A tryptophan sits partway along a helix of the UPF0102 protein KDJ68_07730 from Hyphomicrobiales, its broad ring available to a binding partner. Small nonpolar side chains follow it along the helix, and arginines flank the patch. This is the site for a 65-residue helical minibinder. Every structure and outcome here comes from a prediction model, with no experimental check.

Target sequence: MTRAGDMRDESRQAAEGRGRTAEWKALALLVSKGYRPLARRWRCAAGELDLVVCRSRTLAFVEVKARADPDAAQAAITPRQQRRMATAAQVWLARNPAFAGYNMRFDAVFVVPRRLPRHLPDAFRP

Starting binder: MEEALREARRYLAPDASRRELLEVAEIYAERVEELRAAGDDEESRSEARAFRRFIREIERLARRR

The two are predicted to dock like this:
Amino acid sequence: MTRAGDMRDESRQAAEGRGRTAEWKALALLVSKGYRPLARRWRCAAGELDLVVCRSRTLAFVEVKARADPDAAQAAITPRQQRRMATAAQVWLARNPAFAGYNMRFDAVFVVPRRLPRHLPDAFRP
Amino acid sequence: MEEALREARRYLAPDASRRELLEVAEIYAERVEELRAAGDDEESRSEARAFRRFIREIERLARRR
């Protein structure tokens, strides 16, 4: 029992580490492209936003997809997750009215081991 | 660019490991290489300098870990 629990704990810790590192790598990619970070791991009652960034007059709400398998990148953001992100984005905007005039966009960043992250602008439209 | 990097600094995790810091620095270093390969105009040089300064800051933080 303890050995099995230790293996599962190590796998969980690795997954959490990959998630945190994936978010930082995604942020670094976005910053390298000129985006300014506004929020990370932002939470509200309606949901969670991985990253909020802006460039020029574009405000992007970014989902970070940490995958060990490049083919898992085909797993699009589900309609349920899209709705949760859209609702959370509206709450964020209500609390940050300086950005009300910006062009809102929903993006994805795919982060896989041993590869540079890949940014997919306009991954879905709510 | 300087403004975006200034803000990016605020979001570095205070408990980031040495390895995590160096992985992030590698992404910025790849951008520097892309700018060098694209040409030698002043805008590209200015951006590359800004990224190099940030990379050095990240590497300095990594040494403290």

Each trial is compared with the baseline, the best design so far. Substitutions always refer to the binder.

The first trial is I27L, in the binder's second helix, where Ile27 rests against the target's Lys25, Ala28, Leu29 and Pro117. The variant ranks far worse, and the model cannot place it reliably. Leucine is as large and greasy as isoleucine but branches farther from the backbone, so shape probably matters here.

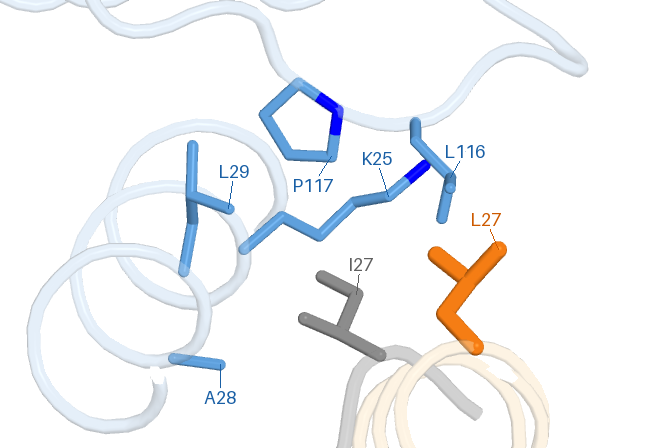
I27L overlaid on the baseline pose near target Lys25, Ala28 and Leu29, with the old side chain gray, the new one orange and target residues blue. The close-ups each come from a single predicted structure, whose polar contacts are dashed; some don't hold up in repeat predictions, and the text doesn't count them.

Next come A16M, E23D and I27A together. The binder's loop residue Ala16 touches the target's tryptophan, Trp24; Glu23 grazes target Thr21 and Lys25; and Ile27 has the contacts just described. Predicted binding is much weaker, with no dependable pose. Alanine may leave a gap at position 27, though any of the substitutions could be responsible.

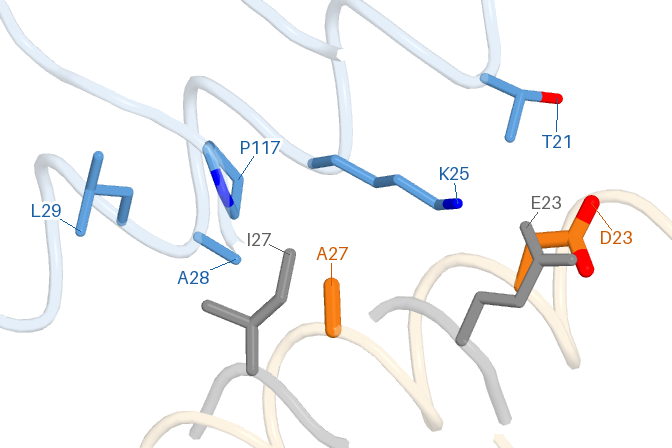
I27A and E23D with target Thr21, Lys25, Ala28 and Leu29.

Trial 3 combines A13I, E20A and E30P. Binder Ala13 lies against target Trp24, Glu20 hydrogen-bonds to target Thr21, and Glu30 leans on target Leu116. This design ranks far worse and finds no convincing placement. Proline tends to disrupt helices and alanine cannot keep the side-chain hydrogen bond, but their effects are not separable.

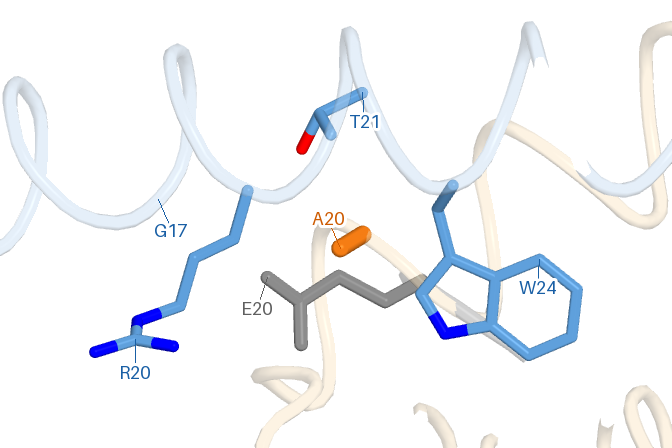
E20A with target Arg20, Thr21 and Trp24.

E23Q removes the charge from binder Glu23, which only brushes the target's Thr21 and Lys25. Predicted binding is weaker. The new glutamine hydrogen-bonds to Thr21, and binder Asp15 switches its salt bridge from target Arg20 to Arg40. Meanwhile, binder Ile27 loses target Pro117, and binder Arg31 loses its hydrogen bond to the backbone of target Ser32. A negative charge near Lys25 may be worth more than the light contact suggests.

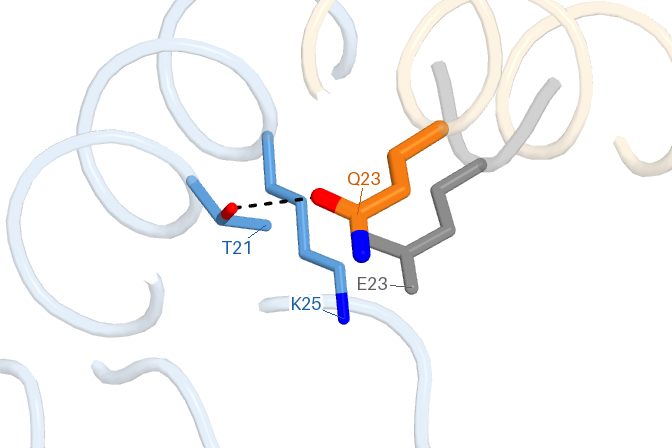
E23Q with target Thr21 and Lys25.

Trial 5 makes E20R, I27S and R31M along the second helix. The old residues respectively hydrogen-bond to target Thr21, cover the patch around target Leu29, and hydrogen-bond to the backbone of target Ser32. The result ranks far below the baseline, and its position is uncertain. Each substitution is a suspect: one reverses a charge near target Arg20, one puts a small polar group on a nonpolar surface, and one removes a hydrogen-bond donor.

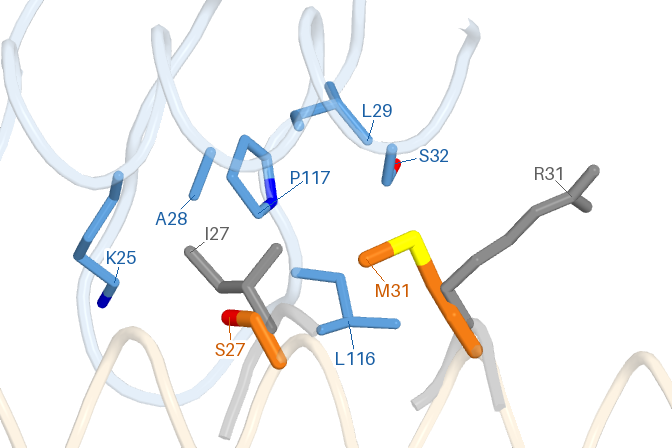
I27S and R31M overlaid on the baseline pose with target Ala28, Leu29 and Ser32.

E23N puts a shorter, neutral side chain where binder Glu23 skims the target's Thr21 and Lys25. Predicted binding falls sharply, and no reliable complex emerges. Asparagine gives up the charge, as glutamine did, and also has less reach and suits helices poorly, which may explain the larger loss.

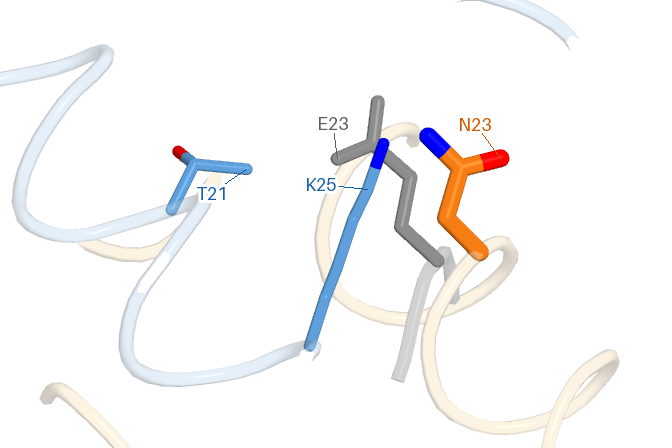
E23N with target Thr21 and Lys25.

Trial 7 brings together E7D, E20I and R31L. Glu7, in the binder's first helix, lies against target Arg36 and Pro37, while Glu20 and Arg31 hydrogen-bond to target Thr21 and Ser32. The variant ranks far worse, without a trustworthy pose. Replacing hydrogen-bonding side chains with hydrocarbon is a plausible cause, although the shorter acid could contribute too.

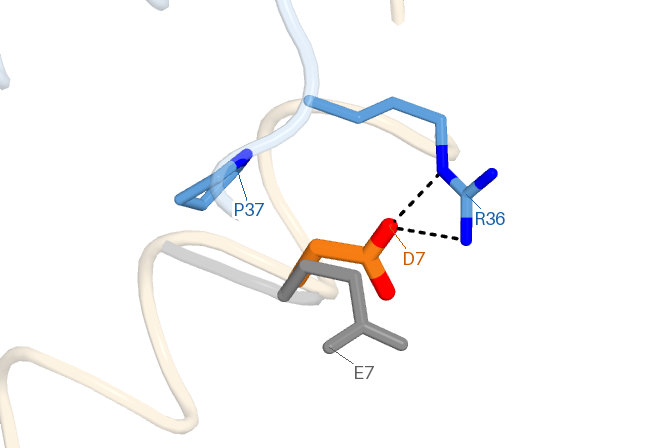
E7D with target Arg36 and Pro37.

Y28K replaces the binder's Tyr28, whose ring sits on the target's Ala28 and Val31. Much weaker binding is predicted, and the model settles on no clear arrangement. A flexible, charged lysine is probably a poor cover for these nonpolar residues.

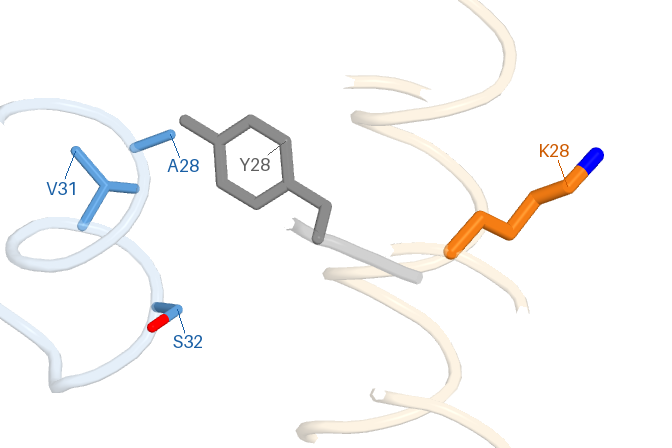
Y28K overlaid on the baseline pose with target Ala28, Val31 and Ser32.

With E30M, the change falls on binder Glu30, which touches Leu116 in a target loop. The ranking is essentially unchanged, so the baseline stays. Methionine keeps that contact, and binder Ile27 now reaches Leu116 too. This edge of the interface seems to accept a long side chain whether charged or not.

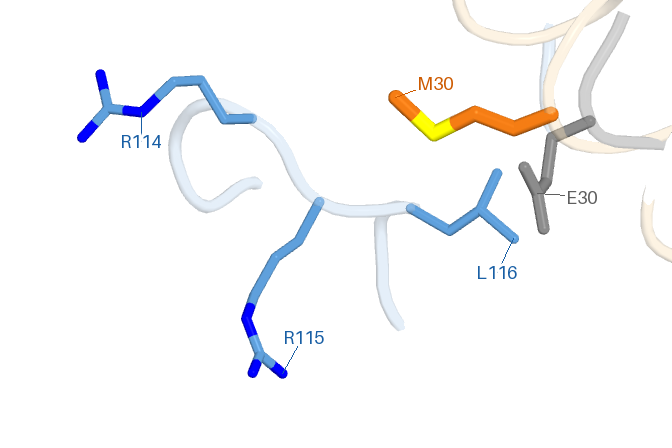
E30M with target Arg114, Arg115 and Leu116.

Trial 10 introduces I27F, E30W and R31K, where the binder meets the target's Leu29 patch, Leu116 and Ser32 respectively. It ranks far worse and cannot be positioned with confidence. The added rings may crowd the interface, or lysine may fail to reproduce arginine's contacts; the trial cannot tell these apart.

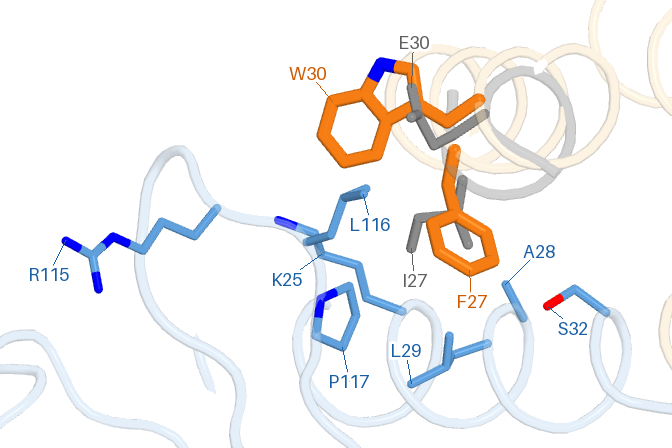
I27F and E30W overlaid on the baseline pose with target Leu29, Leu116 and Pro117.

A8L enlarges Ala8, a first-helix residue that hardly reaches the target's Val31 and Pro37. Predicted binding is stronger, and this becomes the baseline. Leucine settles against target Leu27, Ala28 and Val31, apparently filling nonpolar space that alanine left empty. Binder Tyr28 also gains hydrogen bonds to the backbone of target Ala28 and Ser32, while binder Asp15 loses its salt bridge with target Arg20.

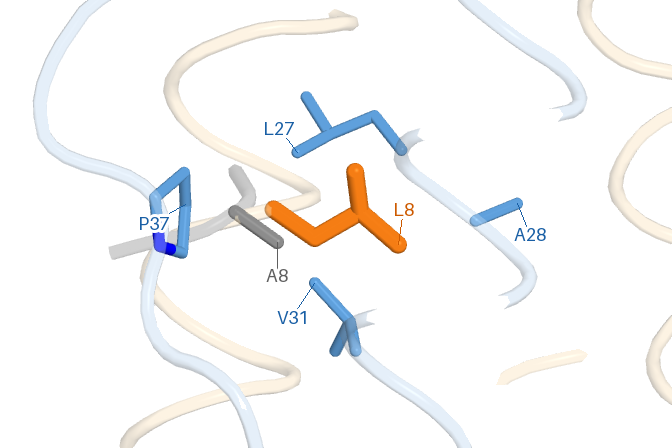
A8L with target Leu27, Ala28, Val31 and Pro37.

One helical turn away, A4V enlarges binder Ala4, which now makes only glancing contact with target Val31, Tyr35, Arg36 and Pro37. The design ranks far worse, with no credible pose. The old contacts offer little explanation, though valine's branch beside the backbone may fit badly here or unsettle the helix.

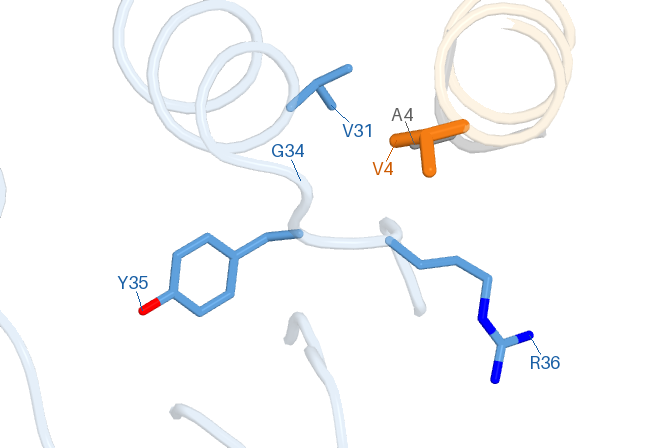
A4V with target Val31, Gly34, Tyr35 and Arg36.

Y28F removes the hydroxyl from binder Tyr28, which in this baseline touches target Ala28 and Ser32 and hydrogen-bonds to their backbones. Predicted binding is much stronger, and the substitution is carried forward. Phenylalanine gives up those bonds but lies across target Ala28, Val31 and Ser32, and binder Val24 regains an earlier contact with target Trp24. Taken with the lysine result, this suggests that the patch favors a plain nonpolar ring, with the hydroxyl costing more to bury than its bonds repay.

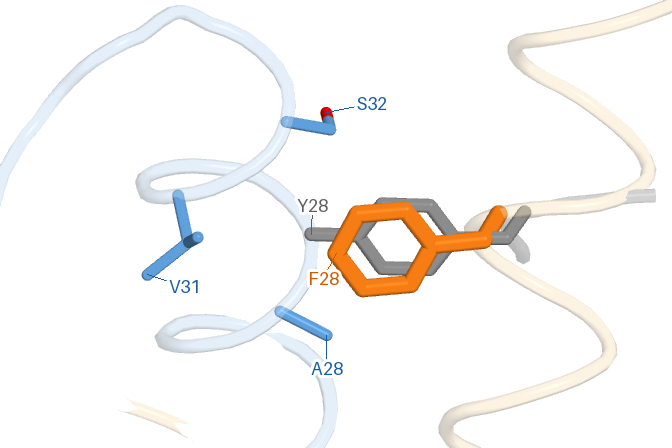
Y28F with target Ala28, Val31 and Ser32.

Trial 14 pairs E3R and A4E with I27V. Binder Glu3 forms a salt bridge with target Arg36, Ala4 touches that same arginine, and Ile27 spans target Lys25, Ala28, Leu29, Leu116 and Pro117. The combination ranks better, and all three substitutions enter the baseline. Arg3 lies against Arg36 despite their like charges, while Glu4 rests on target Tyr35 and Arg36 and may offset the repulsion. Val27 lets go of Leu116 and Pro117 but keeps the other contacts. It shares isoleucine's branching near the backbone, which leucine lacks, although no single substitution can be credited with the gain.

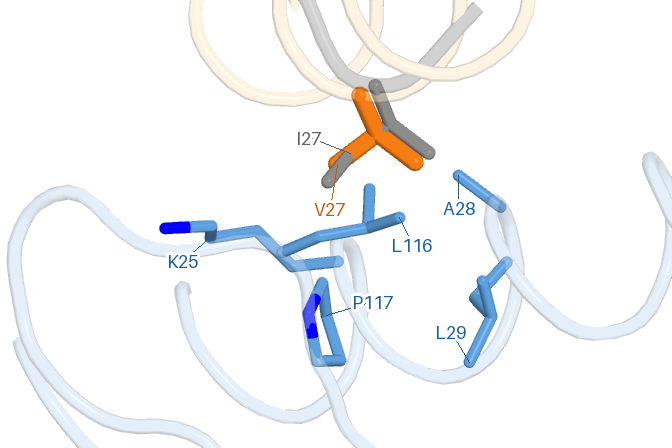
I27V with target Lys25, Ala28, Leu29, Leu116 and Pro117.

R3F, E4L and R31N follow. Binder Arg3 and Glu4 both meet target Arg36, with Glu4 also on target Tyr35, and Arg31 hydrogen-bonds to both the backbone and side chain of target Ser32. Predicted binding is far weaker, leaving the pose unresolved. Greasy residues may suit the surroundings of Arg36 poorly, and asparagine may be too short to reach Ser32.

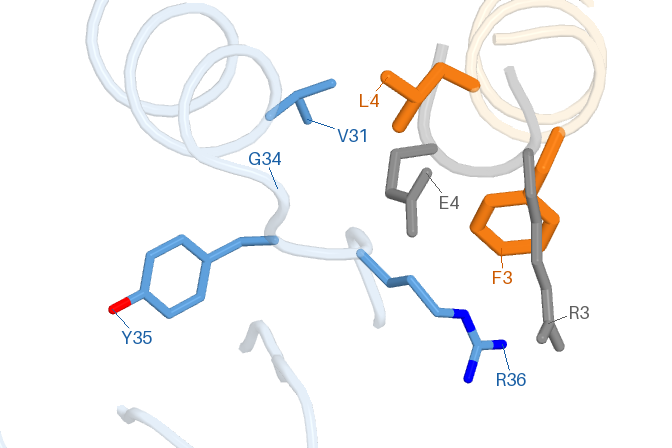
E4L and R3F overlaid on the baseline pose with target Tyr35 and Arg36.

E23W replaces binder Glu23, which by now rests on target Thr21 and Lys25 and forms a salt bridge with the lysine. The variant ranks far worse. The new ring contacts target Trp24, Leu116 and Pro117 instead, while binder Glu7 loses its salt bridge with target Arg36 and binder Arg31 its hydrogen bond to the side chain of target Ser32. As with both amides, losing the charge is a likely cost, here perhaps compounded by bulk.

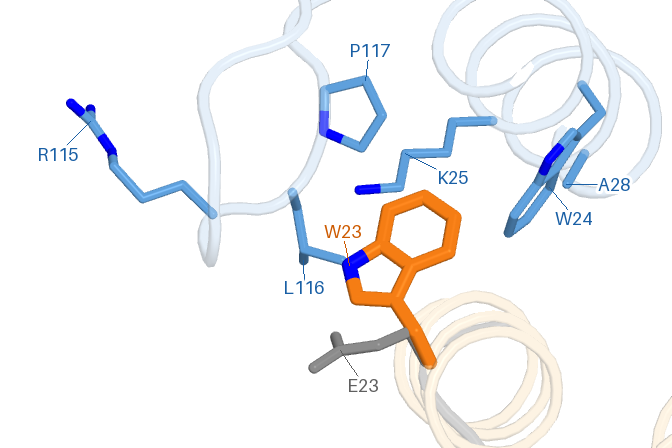
E23W, with the old binder overlaid on the new pose, near target Trp24, Lys25, Leu116 and Pro117.

L12F puts a ring in place of binder Leu12, which touches the target's Trp24. Weaker binding is predicted. Phenylalanine keeps that contact, but binder Asp15 parts from Trp24 and binder Glu4 from target Tyr35. The larger side chain may nudge its neighbors away while adding little itself.

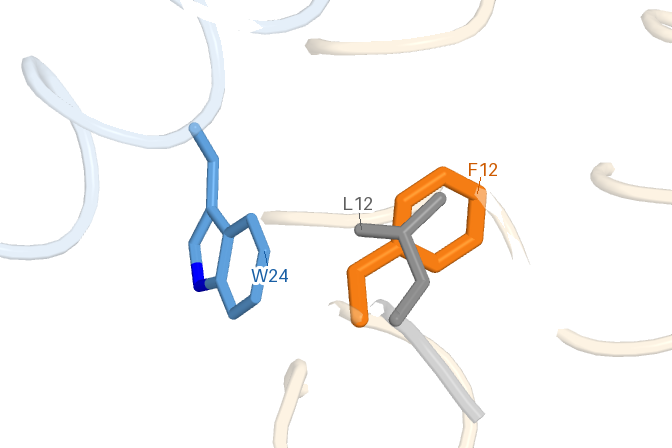
L12F with target Trp24.

The best design overall is the one from trial 14, carrying E3R, A4E, A8L, I27V and Y28F. It ranks far better than the start, and its interface is predicted with confidence.

Final binder: MERELRELRRYLAPDASRRELLEVAEVFAERVEELRAAGDDEESRSEARAFRRFIREIERLARRR

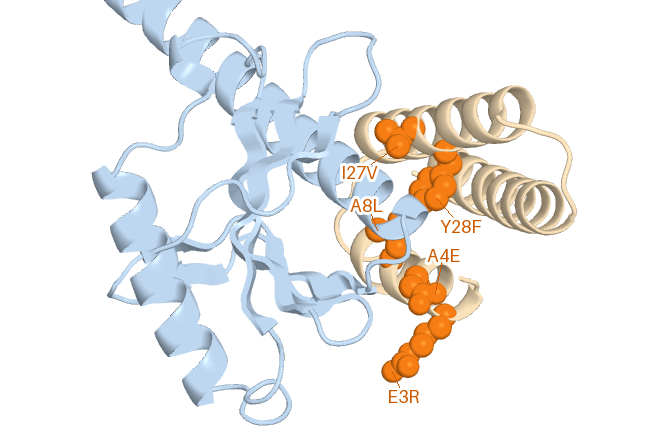
The final complex, with the target pale blue, the binder pale orange and the side chains that differ from the start as orange spheres.

For this target, the predictions favor a well-fitted nonpolar center. The clearest gains come from leucine at binder position 8, against target Leu27 and Val31, and phenylalanine at 28, across target Ala28, Val31 and Ser32. Position 27 appears to suit isoleucine or valine. Binder Tyr11, Leu12, Ala16 and Val24 surround target Trp24, and Tyr11, never varied, also hydrogen-bonds to the backbone of target Leu38 and Ala39.

Around that center, the favored design sets acids against the target's positive charges: binder Glu23 with Lys25, Glu7 with Arg36, Glu20 with Arg20, and Asp15 with Arg20 and Arg40. Of these, only Glu23 is tested alone, and every replacement ranks worse. Binder Arg31 hydrogen-bonds to target Ser32 and seems worth keeping, though it is only ever changed alongside other residues. Position 30 accepts glutamate or methionine. The predictions argue against valine at 4, phenylalanine at 12, an amide or tryptophan at 23, leucine at 27 and lysine at 28.